# Flagellar assembly protein H from Cyanobacteriota: a minibinder worked through step by step

Target, flagellar assembly protein H: MAIAPLFQQQLEAAEQRGLQQGIERGTQQGIQQGIQQGIERGIQQGREEGQRSILENFLRVRFGELDAFLAVFLAPVSALPANEFTLLLLQLSALTGDSQGIEQARRLLAESVLRMRFGLLGDTADATLRDRVSVPDVLRIPALATNLLALSPEELALLLQQLPQLSDEELLARLSN

Starting binder: MIEEFIEILGSNEEDKELLRKMAKKLREKGENLTLEDLEKLIKENGVTDKKLIAAFEIIYYAVKEEIKILLAAAQ

Every structure and every binding outcome here is computed; nothing has been measured.

## Helix 4 at the interface

Would isoleucine in place of Ala54, together with valine in place of Tyr61, be a step backward for this binder? Both positions lie on the binder's helix 4. Ala54 packs against the target's Gly50, and Tyr61 rests on the target's Ala82, Asn83 and Thr86.

Prediction: Yes, a long step backward. No dependable placement on the target emerges, so there are no new contacts to read. Isoleucine is bulkier than alanine, and valine lacks tyrosine's ring; either change could plausibly do the damage, and this step cannot separate them. The working design stays as it is.

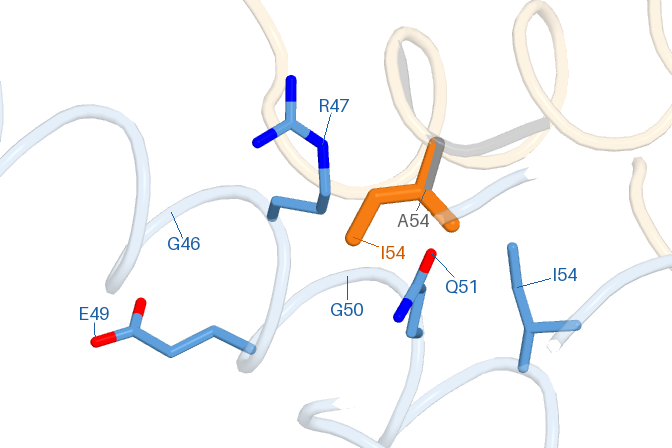
Isoleucine in place of Ala54, laid onto the earlier design's pose, with the target's Gly46, Arg47, Glu49, Gly50, Gln51 and Ile54; the old side chain is gray, the new one orange and the target's residues blue. Each close-up shows one of several predicted models, with close polar atoms joined by dashes; some don't hold up in repeat predictions, and the text doesn't count them.

Suppose leucine in place of Glu57 were present. Would this binder become a poorer binder of the target? Glu57, also on helix 4, forms a salt bridge with the target's Arg47 and packs against the target's Ala82.

Prediction: Yes, a poorer one. Leu57 still packs on Arg47 and Ala82 and adds the target's Ile43. Elsewhere, the binder's Leu35 and Glu36 gain contact with the target's Gln36 and Ile39. More contact does not mean a better result here. The likely reason is charge: leucine cannot pair with the positive Arg47 as glutamate does. The substitution is dropped.

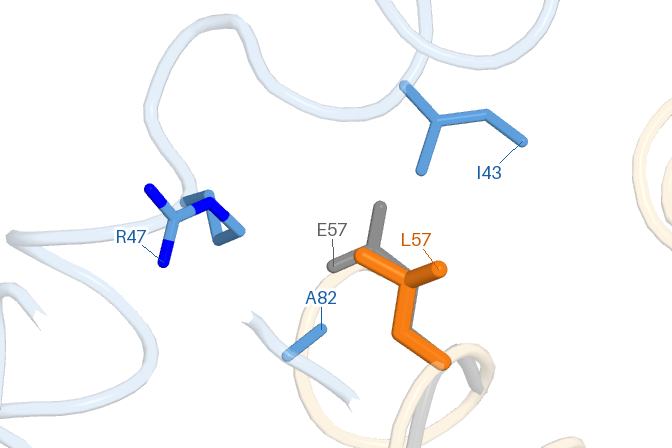
Leucine in place of Glu57, with the old binder laid onto the new pose and the target's Ile43, Arg47 and Ala82 drawn.

Should I expect tyrosine in place of Ile58 to leave binding to the target intact, or change it? Ile58 sits on helix 4 and packs among the target's Ile54, Phe85 and Leu89, all of them greasy side chains.

Prediction: Change it, and much for the worse. The modelled complex loses any trustworthy pose. Tyrosine is larger than isoleucine and carries a polar hydroxyl, which probably suits this greasy spot poorly. The working design keeps Ile58.

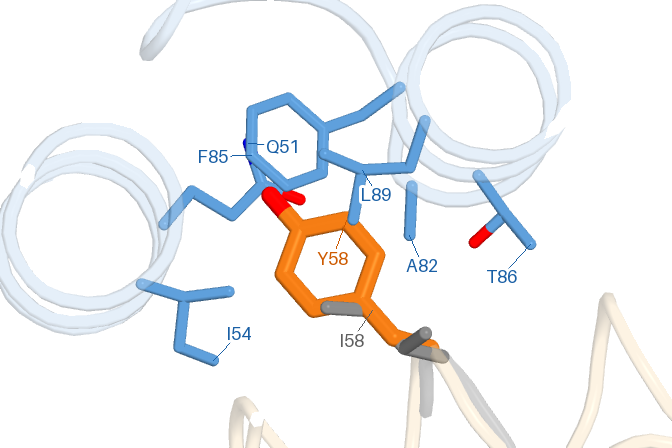
Tyrosine in place of Ile58, laid onto the earlier design's pose, with the target's Gln51, Ile54, Ala82, Phe85, Thr86 and Leu89.

Would phenylalanine in place of Lys51 be a step backward for this binder? Lys51, on helix 4, lies against the target's Ser53 and Ile54, a polar residue beside a greasy one.

Prediction: Yes, binding worsens greatly. Again the binder cannot be placed with any assurance. Phenylalanine gives up lysine's positive charge and its flexible chain for a stiff ring, and that loss is a reasonable suspect. Lys51 stays.

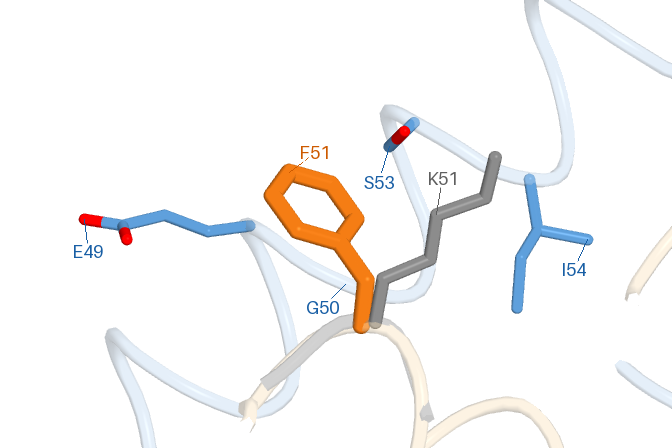
Phenylalanine in place of Lys51, laid onto the earlier design's pose, with the target's Glu49, Gly50, Ser53 and Ile54.

## Helix 4 around positions 53 to 61

Suppose lysine in place of Ile53 were present. Would this binder become a poorer binder of the target? Ile53 is on helix 4 but makes no steady contact with the target.

Prediction: No, a better one. Lys53 has no steady target contact either, so the contacts do not explain the gain. One possible inference is that a charged side chain is more at ease than a greasy one where no target surface covers it. The substitution is carried forward, and the working design now has Lys53.

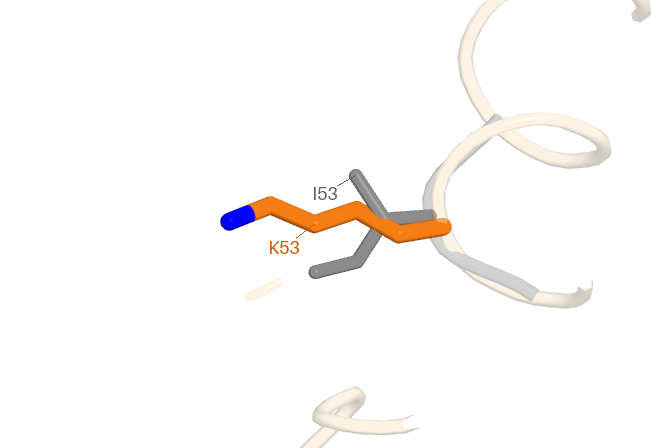
Lysine in place of Ile53, with no target residue close enough to be drawn.

Should I expect proline in place of Ala54, together with serine in place of Glu57, to leave binding to the target intact, or change it? In the working design, Ala54 packs on the target's Gly50 and Gln51, while Glu57 packs on the target's Ala82.

Prediction: Change it, far for the worse. No reliable pose survives. Proline tends to disrupt a helix when placed within one, which makes it a likely culprit, but serine also removes glutamate's charge, and the two effects are not separated. Neither substitution is kept.

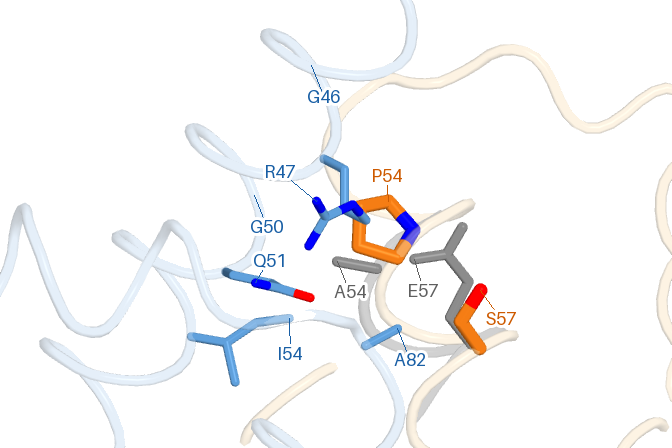
Proline in place of Ala54 and serine in place of Glu57, with the target's Gly46, Arg47, Gly50, Gln51, Ile54 and Ala82.

Would tyrosine in place of Ala54, together with alanine in place of Tyr61, be a step backward for this binder? Ala54 is the small residue against the target's Gly50 and Gln51; Tyr61 is the large one against the target's Ala82, Asn83 and Thr86.

Prediction: Yes, a very large one. The computed complex has no settled arrangement. The pair puts bulk where the binder is small and removes it where the binder is large, so a size mismatch is the natural inference, though the share of each change is unknown. The working design is unchanged.

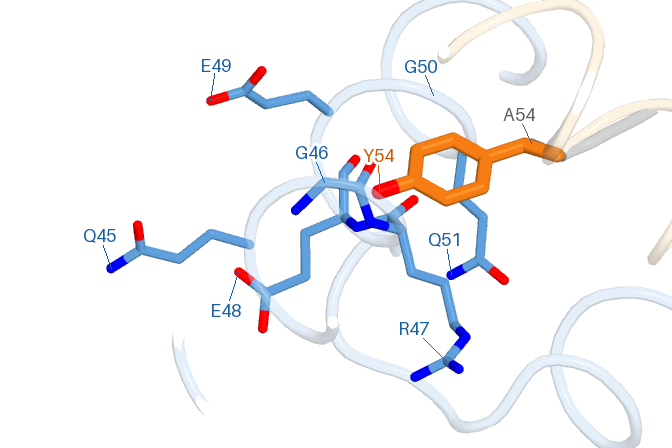
Tyrosine in place of Ala54, laid onto the earlier design's pose, with the target's Gln45, Gly46, Arg47, Glu48, Glu49, Gly50 and Gln51.

## Helix 1 and the loop after it

Suppose glutamine in place of Phe5 were present. Would this binder become a poorer binder of the target? Phe5, on the binder's helix 1, packs against the target's Leu89, Leu90 and Ser93.

Prediction: Yes, a much poorer one. The pose can no longer be trusted. Glutamine is polar and has no ring, so it is probably a weak substitute beside a pair of leucines. Phe5 remains.

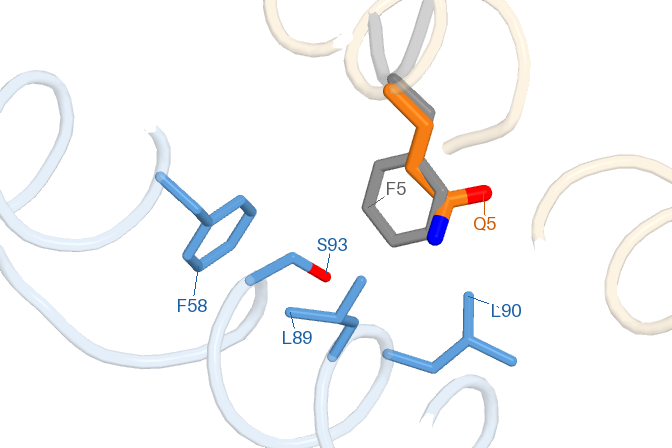
Glutamine in place of Phe5, laid onto the earlier design's pose, with the target's Phe58, Leu89, Leu90 and Ser93.

Should I expect methionine in place of Ser11 to leave binding to the target intact, or change it? Ser11 lies in the loop after helix 1 and has no steady contact with the target.

Prediction: Change it, for the better. Met11 makes no steady contact either. Nearby, the binder's Ile8 gains packing on the target's Ser93 but loses a hydrogen bond from its backbone to the target's Asn57, and the binder's Leu9 no longer packs on the target's Ile54. These mixed shifts do not explain the improvement. Met11 joins the working design.

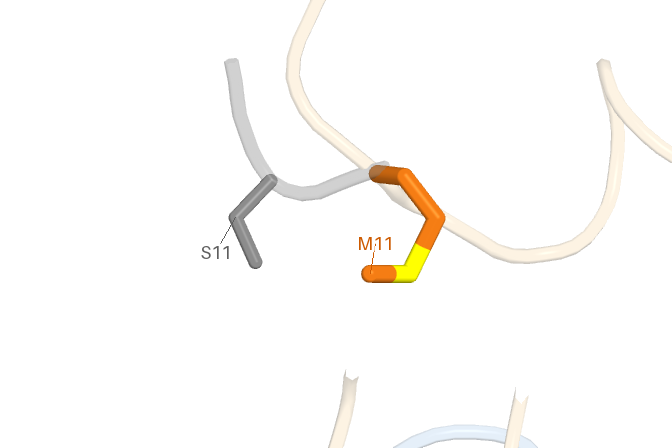
Methionine in place of Ser11, with no target residue close enough to be drawn.

## Helix 4 at positions 57 and 65

Would aspartate in place of Glu57, together with leucine in place of Glu65, be a step backward for this binder? Glu57 packs on the target's Ala82. Glu65, further along helix 4, packs on the target's Leu87 and Leu90.

Prediction: No, a step forward. Asp57 comes only lightly near the target's Arg47, Ala82 and Thr86, and Leu65 makes similarly light contact with Leu87 and Leu90. The binder's Phe5 gains the target's Thr86, while Ile8 loses Ser93. Aspartate keeps the negative charge and leucine matches a greasy surface, so both are plausible contributors, but the pair alone cannot say which matters. Both are carried forward.

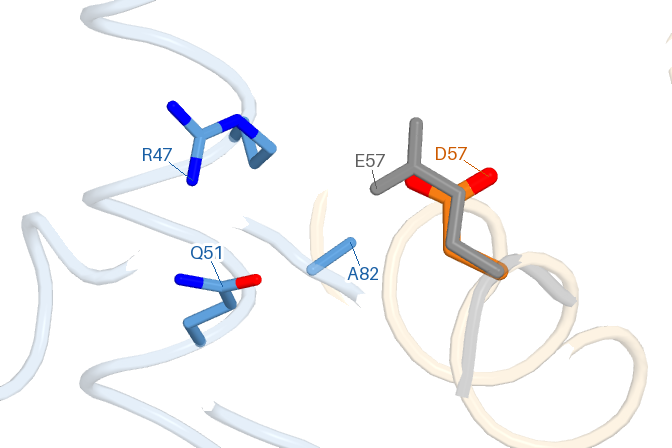
Aspartate in place of Glu57, with the target's Arg47, Gln51 and Ala82.

Suppose glutamate in place of Leu65 were present, with Asp57 kept. Would this binder become a poorer binder of the target? Leu65 touches the target's Leu87 and Leu90 only lightly.

Prediction: Yes, a poorer one. Glu65 actually packs more firmly on the same leucines, and Ile8 regains the target's Ser93, but Phe5 gives up Thr86. A charged side chain against greasy ones is the likely cost. This step isolates position 65: alongside Asp57, leucine is predicted to be the better choice. Leu65 stays.

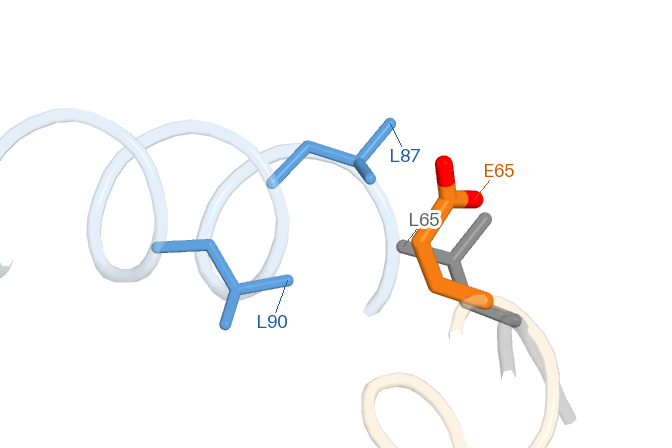
Glutamate in place of Leu65, with the target's Leu87 and Leu90.

## Where position 51 meets Ser53 and Ile54

Should I expect valine in place of Leu9, together with asparagine in place of Lys51, to leave binding to the target intact, or change it? Leu9, on helix 1, lightly touches the target's Ile54, Asn57 and Leu89. Lys51 packs on the target's Ser53 and Ile54.

Prediction: Change it, much for the worse. Val9 packs on Ile54, and Asn51 forms a hydrogen bond with Ser53. Elsewhere, Met1 gains the target's Leu90, Phe5 loses Thr86 and Leu90, and Lys50 loses Gly46. Asparagine is shorter than lysine and uncharged, which may outweigh its new hydrogen bond, but the change at Leu9 could also contribute. Neither is kept.

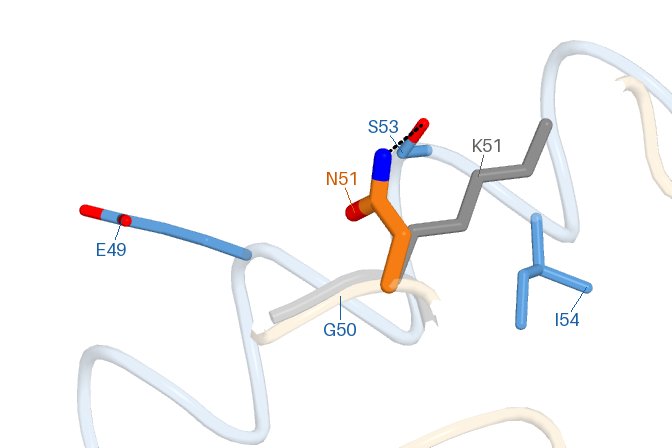
Asparagine in place of Lys51, with the target's Glu49, Gly50, Ser53 and Ile54.

Would phenylalanine in place of Lys51, together with glutamate in place of Leu65, be a step backward for this binder? Lys51 still packs on the target's Ser53 and Ile54, and Leu65 lightly touches the target's Leu87 and Leu90.

Prediction: Yes, a big one. No pose can be relied on. Each substitution has already lowered predicted binding by itself, phenylalanine by far the more, so the lost lysine charge is again a fair suspect. The working design holds.

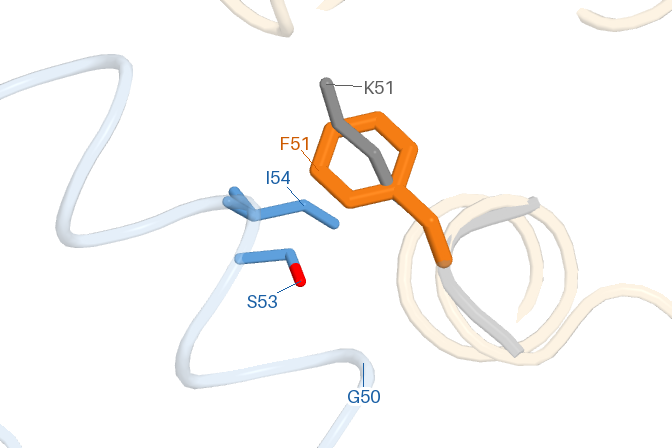
Phenylalanine in place of Lys51, laid onto the earlier design's pose, with the target's Gly50, Ser53 and Ile54.

## The helix 1 side of the interface

Suppose asparagine in place of Gly10 were present. Would this binder become a poorer binder of the target? Gly10, in the loop after helix 1, makes slight contact with the target's Asn57.

Prediction: Yes, a poorer one. Asn10 touches Asn57 just as lightly. Ile8 gains a backbone hydrogen bond to Asn57 and packing on the target's Val61, but Phe5 leaves Thr86, Leu89 and Leu90 for Ile54. Perhaps the added side chain crowds the loop and shifts helix 1. Gly10 is retained.

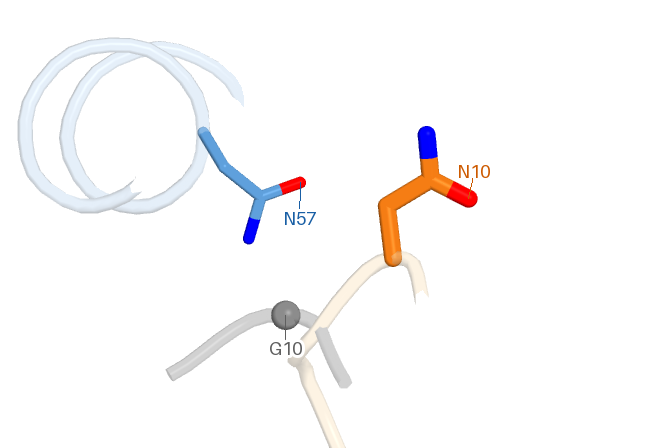
Asparagine in place of Gly10, with the target's Asn57.

Should I expect tyrosine in place of Phe5, together with phenylalanine in place of Leu65, to leave binding to the target intact, or change it? Phe5 packs on the target's Thr86, Leu89 and Leu90; Leu65 lightly touches the target's Leu87 and Leu90.

Prediction: Change it, far for the worse. Tyr5 keeps only Leu90, while Phe65 packs on Thr86 and Leu87. Tyrosine's polar hydroxyl may fit poorly beside the leucines, but the larger ring at position 65 could matter too. Both are set aside.

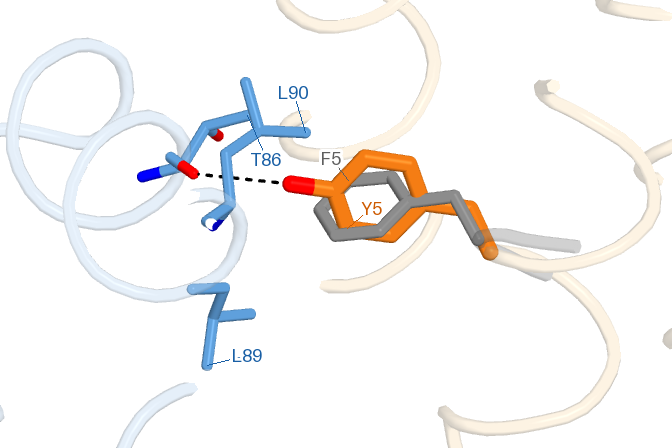
Tyrosine in place of Phe5, with the target's Thr86, Leu89 and Leu90.

## Helix 4 beside Gly50 and Gln51

Would glutamine in place of Lys51, together with threonine in place of Ala54, be a step backward for this binder? Lys51 packs on the target's Ser53 and Ile54, and Ala54 on the target's Gly50 and Gln51.

Prediction: Yes, a severe one. Gln51 keeps Ile54 but loses Ser53; Thr54 keeps Gly50 and Gln51 and adds Ile54. Contacts this similar do not explain so large a drop. Lost charge at 51 and added bulk at 54 are both possible causes, unseparated here. The working design stands.

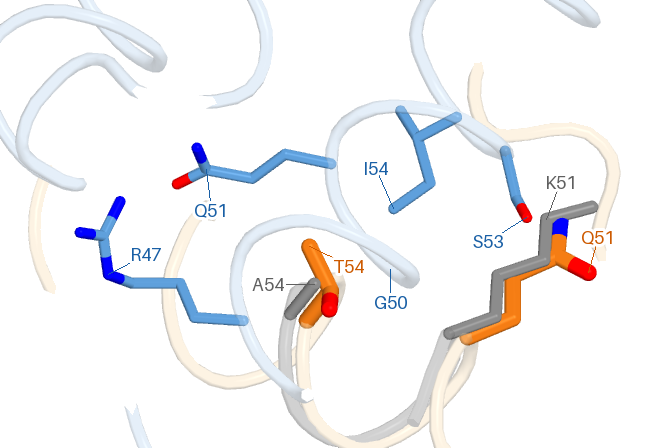
Threonine in place of Ala54 and glutamine in place of Lys51, with the target's Arg47, Gly50, Gln51, Ser53 and Ile54.

## The best design

The overall best is the working design with Met11, Lys53, Asp57 and Leu65, predicted to bind far better than the starting binder.

Final binder: MIEEFIEILGMNEEDKELLRKMAKKLREKGENLTLEDLEKLIKENGVTDKKLKAAFDIIYYAVKLEIKILLAAAQ

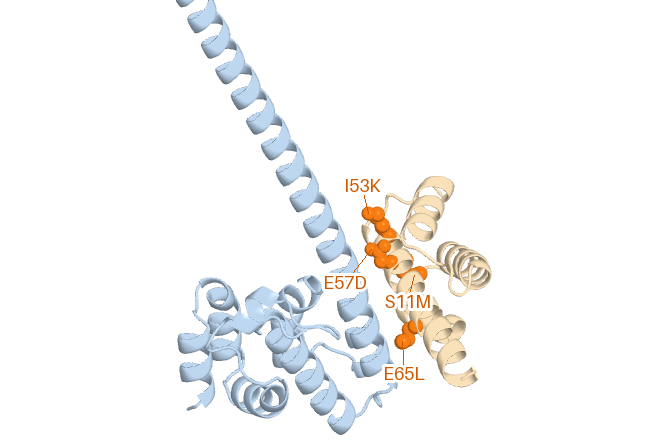
The whole final complex, with the target pale blue, the binder pale orange and the side chains that differ from the start shown as orange spheres.

## What this target wants from a binder

The predictions favor a greasy core. Phe5 lies against the target's Thr86, Leu89 and Leu90, and Ile58 against Ile54, Phe85 and Leu89. Keep position 5 aromatic and free of polar groups, though the evidence against tyrosine there comes from a paired change. Keep position 58 greasy and avoid tyrosine.

Position 51 favors lysine: phenylalanine fails alone, and asparagine and glutamine fail in pairs. Position 54 appears to want small alanine beside Gly50 and Gln51, and position 61 a tyrosine against Ala82, Asn83 and Thr86, but every test of these came with another change.

Near Arg47, position 57 favors an acidic side chain over leucine; whether aspartate beats glutamate is unresolved. Position 65 favors leucine over glutamate beside Leu87 and Leu90. Gly10 is better left without a side chain than changed to asparagine.

Lys50, with its salt bridge to the target's Glu49, and Ile8, packed on Phe58, belong to the final interface but are never tested. Lys53 and Met11 help without steady target contact, a reminder that contacts alone do not account for every predicted gain.